# Antibody mutations against a DUF982 protein

Our target was a DUF982 domain-containing protein from Phyllobacterium, possibly just one domain of it.

Target sequence: MRDLPFPYVTIETEQLGGTRNISSVEEAADFLEMYWPIKKGEKFVEAKQACIEALEGKIMCTAARSAFIEAAKEADIYVAEKRL

Starting antibody Fv: VH: QVQLQQSDAELVKPGASVKISCKASGYTLDGNRMHWAKQKPEQGLEWIGYINLSTGTIKYNEKFKGKATLTADKSSSTAYMQLNSLTSEDSAVYFCKRTGLLHWGQGTTLTVSS VL: DIQMTQSPASLSVSVGETVTITCRASENIGLLLAWYQQKQGKSPQLLVYAVSNLADGVPSRFSGSGSGTQYSLKINSLQSEDFGSYYCQHSADVPYTFGGGTRLEIK

The two are predicted to dock like this:
Amino acid sequence: MRDLPFPYVTIETEQLGGTRNISSVEEAADFLEMYWPIKKGEKFVEAKQACIEALEGKIMCTAARSAFIEAAKEADIYVAEKRL
Amino acid sequence: QVQLQQSDAELVKPGASVKISCKASGYTLDGNRMHWAKQKPEQGLEWIGYINLSTGTIKYNEKFKGKATLTADKSSSTAYMQLNSLTSEDSAVYFCKRTGLLHWGQGTTLTVSS
Amino acid sequence: DIQMTQSPASLSVSVGETVTITCRASENIGLLLAWYQQKQGKSPQLLVYAVSNLADGVPSRFSGSGSGTQYSLKINSLQSEDFGSYYCQHSADVPYTFGGGTRLEIK
């Protein structure tokens, strides 16, 4: 299915030369899989699972976003998030 | 344009400590992490650790725990690395590098000599 | 710790030749690999990030490739300003180890 957009979360990545805005569940899932700077972590595992469940329609995209934010803080790559 | 300026070369005796500085200057910075690396003559680069200038989080290469201490002054955008109990094995060029910057600091040469 | 095995350690080549430098990781590092260029007496400079993306100002004769545990930096039509040392570095897990380096010398 599609991206499942959400208000962006800004993270800092060694490999992308600075900051990156992540604005969908699909993008978050891809980032957790390909670019995540730690191999283990409770919040990392929870975020991967939350993204899967959101893509399957089992939870809200905002719940996956919240899990992603917690994983980013655990990995020390969280910078900021969009508020309305 | 952001540039990293490191403190001057040091010549010190074994057993001493030194504190190397790395100051970011120029435009306002969004990136948070300052990394340090060691390069001995005829050897490659070793990653020492980083300090997150925003959160104060520090990560060390275990090899350098006890040898290096990373600190920062967020208000001046300056990171520091203190090296303790110096021996000739600590003689090297030390570089700082900030996440996202193309260029590293210019390097600080440390010579430990009796 | 993830070890990076870089080869060759040194290489003597002429201007105009094509060079390939390799790095092998001891475990899967995905896309979390960068290449740096260090000219003699200078600090390193970012050349390639995320395996294949050229840093700003890097000529198109440079290219990076690889996945999993095997990675390469290729320099087509070598120029005189390309001589120096090259290092890979991963950022998949702390410590962020470097490869042993490749010294590229003029023949």

The site centered on two loop stretches, Thr13 to Gly18 and Tyr35 to Lys39, along with strand residue Glu12, helical Glu33 and Met34, and Asp76 in another loop. It offered acidic groups, exposed backbone and some hydrophobic surface.

Antibody residues carry a VH or VL label, and all others are the target's. Numbering is sequential along each chain. Every structure and binding effect here was computed, not measured. Each variant was built on, and compared with, the best so far, which we will call the working design.

## VH Thr99Asn/VL Tyr96Arg

This pair was predicted to improve binding and became the working design. In CDR-H3, the threonine had contacted Glu12 and hydrogen-bonded to Glu14, whereas the asparagine bonded to Glu12 and the Thr13 backbone. In CDR-L3, the tyrosine had only grazed Pro37, but the arginine bonded to its backbone and formed a salt bridge with Glu14.

VH Arg33 also gained backbone bonds, while VH His35 and VH Lys97 lost their links to Glu14. The new polar network apparently outweighed those losses, though we cannot divide the credit.

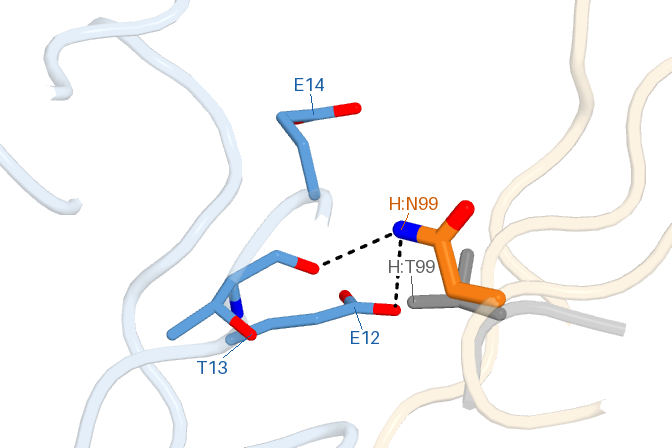
VH Thr99Asn beside Glu12, Thr13 and Glu14, with the old side chain gray, the new one orange and target residues blue. Each close-up shows one of several predicted models, with close polar atoms joined by dashes; the description keeps to bonds found in a majority of the models.

## VH Asn52Ser/VL Asp56Asn

These mutations underperformed badly in silico and were dropped. VH Asn52, in CDR-H2, had hydrogen-bonded to Asp76, while VL Asp56, in CDR-L2, only brushed Leu16. The variant could not be placed reliably on the target. Serine may be too short to reach Asp76, but neither mutation was tested alone.

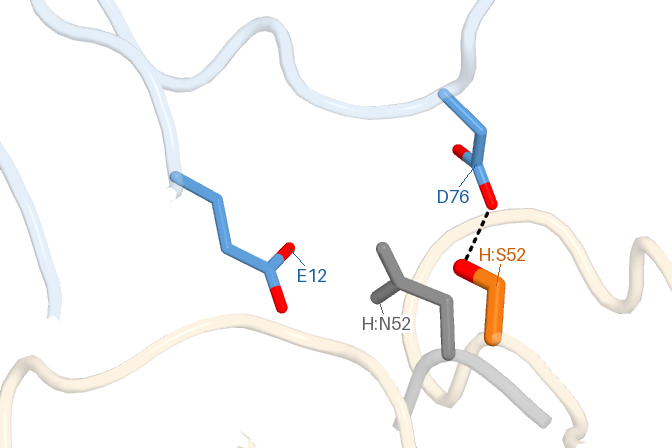
VH Asn52Ser with Glu12 and Asp76.

## VH Arg33Glu

On its own, this mutation was predicted to impair binding severely, so the arginine stayed. From CDR-H1 it had formed salt bridges with Glu12 and Glu14 and bonded to the Thr13 backbone. No dependable binding mode emerged with glutamate, probably because like charges now faced each other.

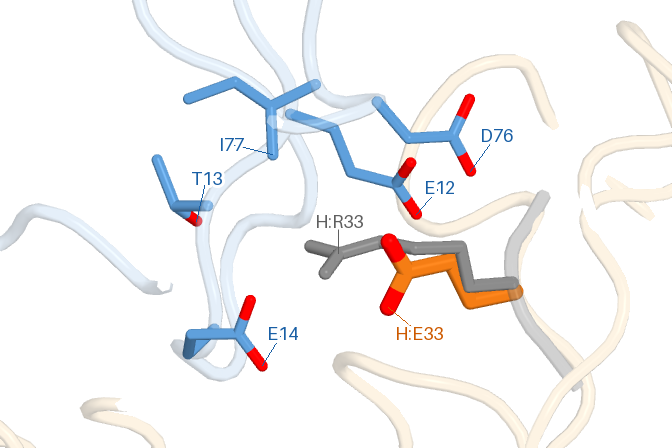
VH Arg33Glu, laid onto the earlier pose, with Glu12, Thr13, Glu14, Asp76 and Ile77.

## VL Ala50Pro/VL Asp93Pro

The double proline variant underperformed by a wide margin in silico, and we discarded it. VL Ala50, in CDR-L2, had scarcely met Gln15, but VL Asp93, in CDR-L3, had made a backbone-to-backbone hydrogen bond with Pro37. Proline lacks the amide hydrogen that bond needs. This could explain why the variant's placement was uncertain, although either proline might also have distorted its loop.

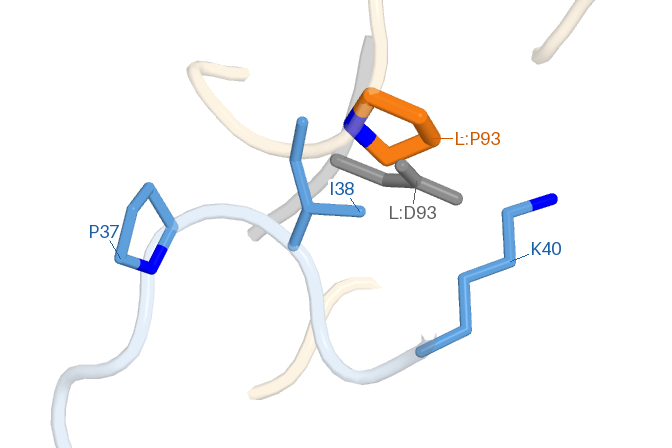
VL Asp93Pro with Pro37, Ile38 and Lys40.

## VH Arg33Pro/VL Arg96Tyr

A large impairment of binding was predicted for this pair, and both arginines were retained. The variant, which had no convincing pose, removed both salt-bridge partners of Glu14 and the arginines' bonds to Glu12, Thr13 and Pro37. Losing so much positive charge against an acidic patch was the likely cause.

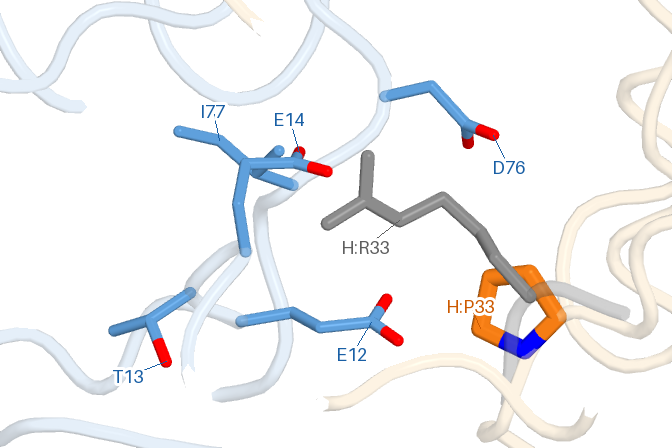
VH Arg33Pro, laid onto the earlier pose, with Glu12, Thr13, Glu14, Asp76 and Ile77.

## VH Asn99Tyr/VL Ala50Leu

This variant performed about as well as the working design in silico and was not adopted. The tyrosine gave up the asparagine's bonds to Glu12 and Thr13 to lie against Glu14 and Gln15. The leucine reached Gln15, Leu16 and Tyr35, far more than alanine had. Meanwhile, VH Arg33 traded backbone bonds around Glu12 and Thr13 for links to Asp76. Gains and losses seem to have canceled.

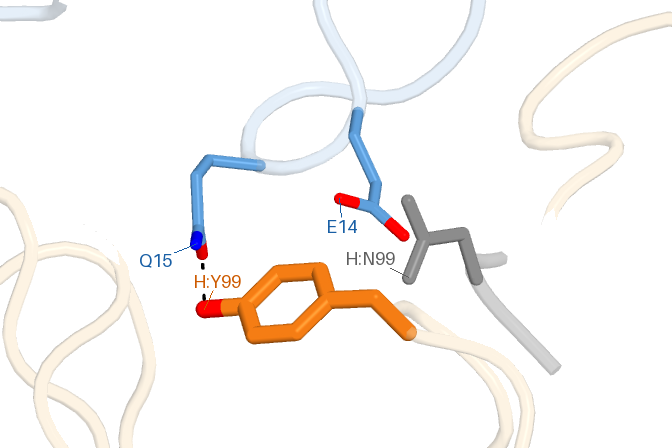
VH Asn99Tyr with Glu14 and Gln15, the old binder laid onto the new pose.

## VH Gly31Asp

This single mutation was predicted to impair binding greatly and was set aside. The CDR-H1 glycine had made only glancing contact with Glu12 and Gly18, yet aspartate left the complex without a credible pose. It may have crowded the target, repelled Glu12 or disfavored a backbone shape that glycine allows.

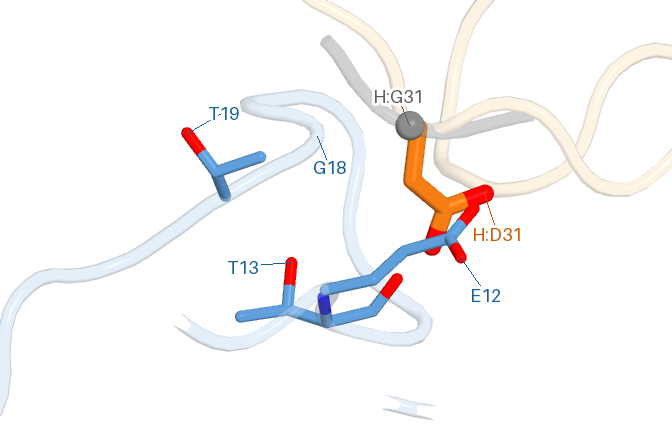
VH Gly31Asp, laid onto the earlier pose, with Glu12, Thr13, Gly18 and Thr19.

## VL Asp93Gly/VL Arg96Leu

Together, these mutations underperformed heavily in silico, and neither was kept. No trustworthy pose was found. Leucine cannot reproduce the arginine's salt bridge to Glu14 or its bond to Pro37. Glycine could still make the aspartate's backbone bond to Pro37, but might have loosened CDR-L3.

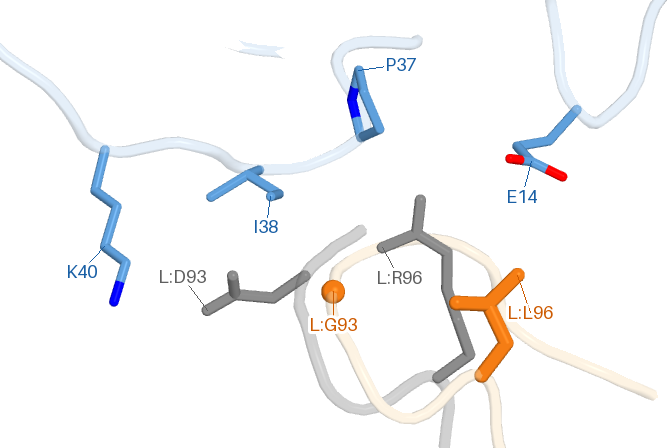
VL Asp93Gly/VL Arg96Leu with Glu14, Pro37, Ile38 and Lys40.

## VH Asn32Tyr/VH Asn99Tyr

Two tyrosines were predicted to impair binding, leaving the working design unchanged. VH Tyr32, in CDR-H1, preserved the backbone bond to Glu12 and added contact with it. VH Tyr99 rested against Glu14, again forfeiting the bonds to Glu12 and Thr13, and VH Arg33 again lost its backbone bonds there. This time, the added packing apparently did not compensate.

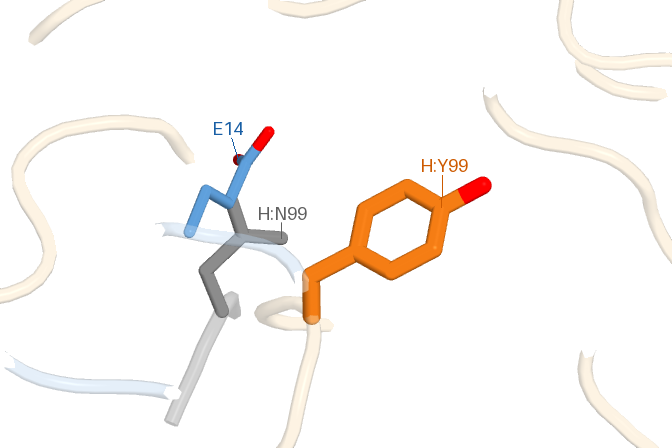
VH Asn99Tyr with Glu14, the old binder laid onto the new pose.

## VL Asp56Pro

Proline here outperformed aspartate in silico and was carried forward. Where the aspartate had merely skimmed Leu16, the ring settled against it, plausibly giving that hydrophobic side chain a better partner. Elsewhere, VH Asn99 gained contact with Glu12, and VH Arg33 lost its bond to Thr13.

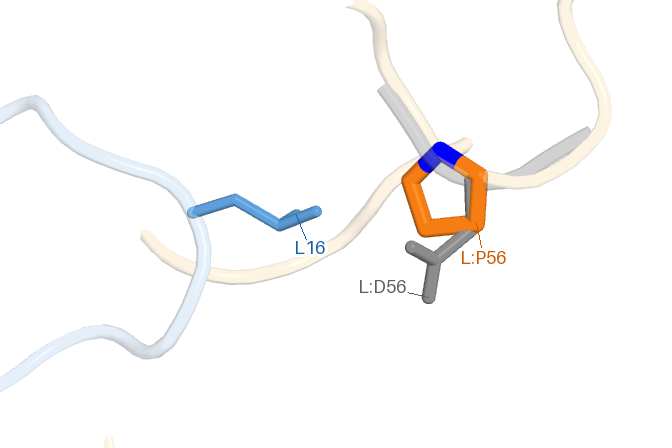
VL Asp56Pro next to Leu16.

## VL Gly30Lys/VL Ser52Lys

Binding was predicted to improve with these lysines, and both joined the working design. In CDR-L1, the glycine had hardly reached Met34. VL Lys30 lay along it and hydrogen-bonded to the Glu33 backbone, using both its hydrocarbon stem and its amino tip. VL position 52 had no persistent target contact before or after, so the contacts point to VL Lys30 without proving it responsible.

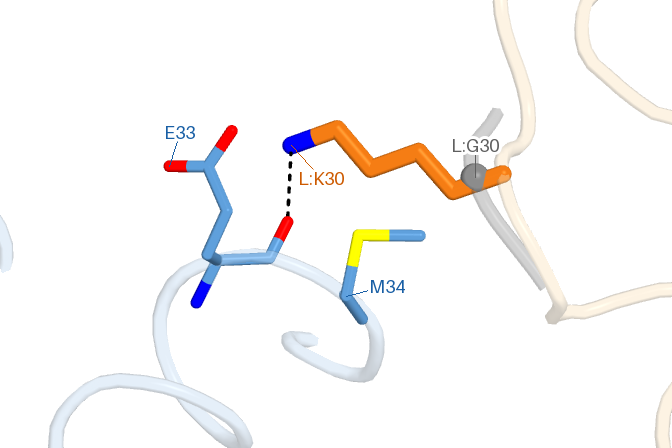
VL Gly30Lys with Glu33 and Met34.

## VH Asp30Thr/VL Val94Tyr

This variant outperformed the working design in silico and replaced it. In CDR-L3, the valine had made no lasting contact, whereas the larger tyrosine leaned against Ile38. In CDR-H1, the aspartate had grazed Gly17, and the threonine stayed just as peripheral, near Gly17 and Thr19. Covering Ile38 may have helped, as may shedding a negative charge near an acidic site.

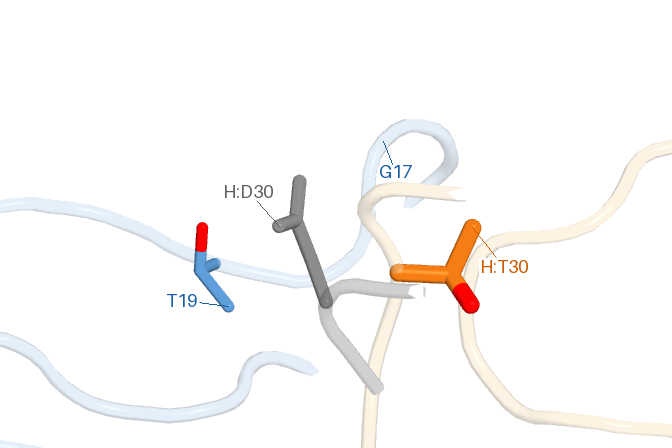
VH Asp30Thr with Gly17 and Thr19.

## VH Gly100Arg/VL Pro56Leu

The prediction for this pair was sharply impaired binding, and it went no further. VH Gly100, in CDR-H3, had bonded backbone to backbone with Gly17, and VL Pro56 had covered Leu16. The variant's position on the target was unresolved. Arginine may not fit where two backbones approach so closely, though losing the proline could also have mattered.

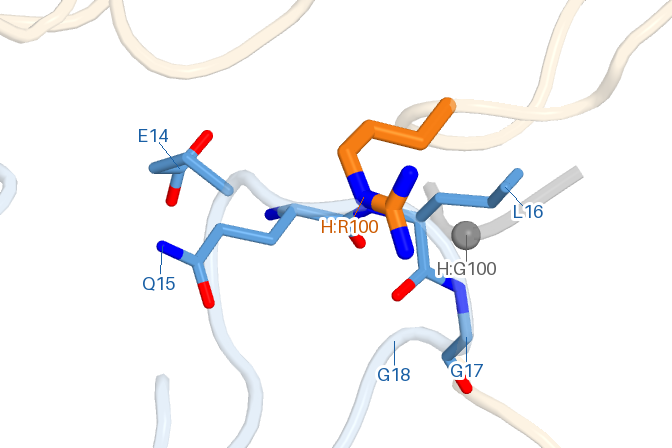
VH Gly100Arg, laid onto the earlier pose, with the target stretch from Glu14 to Gly18.

## VH Asn52Leu

Leucine underperformed markedly in silico, so the asparagine remained. The hydrogen bond to Asp76 disappeared, and the antibody took a different pose in which leucine only brushed Glu12. Leucine is similar in size but its side chain cannot donate hydrogen bonds. Taken with the serine variant, this suggests a need for both polarity and reach.

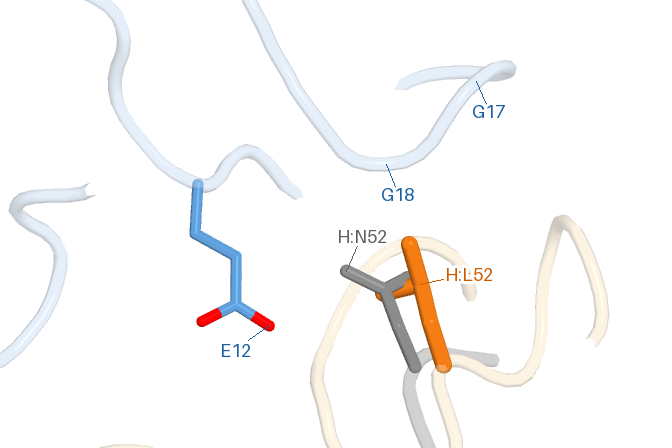
VH Asn52Leu with Glu12, Gly17 and Gly18, the old binder laid onto the new pose.

## VH Thr55Leu/VL Ala50Ile

These mutations were predicted to impair binding and were not retained. In CDR-H2, leucine exchanged the threonine's hydrogen bond to Asp76 for a faint contact. Isoleucine pressed against Gln15 and Tyr35, where alanine had offered little, but VL Leu32 lost contact with Glu14. The missing Asp76 bond was a plausible cause, although it was not isolated.

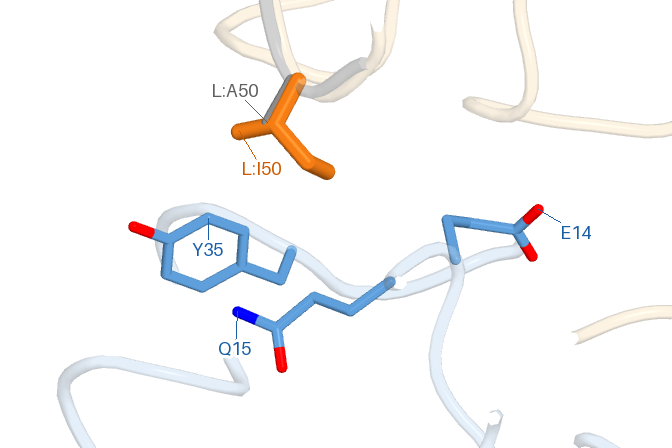
VL Ala50Ile with Glu14, Gln15 and Tyr35.

## What this target wants from a binder

The best design overall carried VH Asp30Thr/Thr99Asn and VL Gly30Lys/Ser52Lys/Asp56Pro/Val94Tyr/Tyr96Arg. It far outperformed the start in silico, with a confidently predicted interface.

Final sequence: VH: QVQLQQSDAELVKPGASVKISCKASGYTLTGNRMHWAKQKPEQGLEWIGYINLSTGTIKYNEKFKGKATLTADKSSSTAYMQLNSLTSEDSAVYFCKRNGLLHWGQGTTLTVSS VL: DIQMTQSPASLSVSVGETVTITCRASENIKLLLAWYQQKQGKSPQLLVYAVKNLAPGVPSRFSGSGSGTQYSLKINSLQSEDFGSYYCQHSADYPRTFGGGTRLEIK

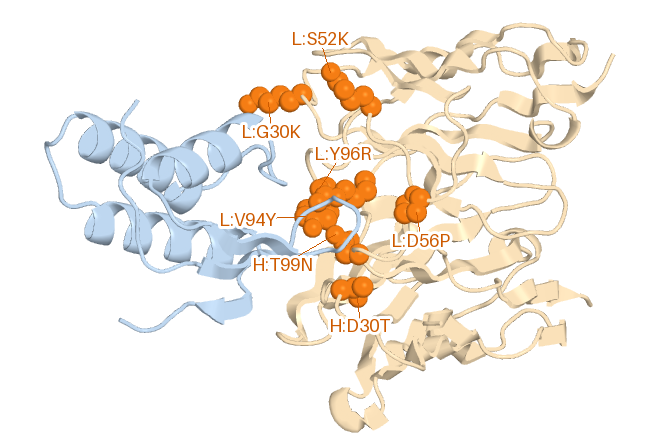
The whole final complex, with the target pale blue, the binder pale orange and side chains that differ from the start as orange spheres.

The predictions favored positive charge facing Glu12 and Glu14, supplied by VH Arg33 and VL Arg96, with VH Asn99 adding hydrogen bonds to Glu12 and Thr13. At Asp76, they favored the hydrogen-bond donors VH Tyr50, Asn52, Thr55 and Thr57.

Around those polar anchors, the preferred design covered Leu16 with VL Pro56 and Tyr49, Met34 and Tyr35 with VL Leu31, and Ile38 with VL Tyr94. VL Lys30 paired with Glu33, and VL Glu27 with Lys39.

The predictions disfavored acidic residues at VH 31 and 33 and hydrophobic replacements for the Asp76 donors. More tentatively, since these changes came in pairs, they argued against bulk at VH 100, proline at VL 93 and loss of VL Arg96. Variants that traded hydrogen bonds at VH 55 or 99 for extra packing showed no predicted gain.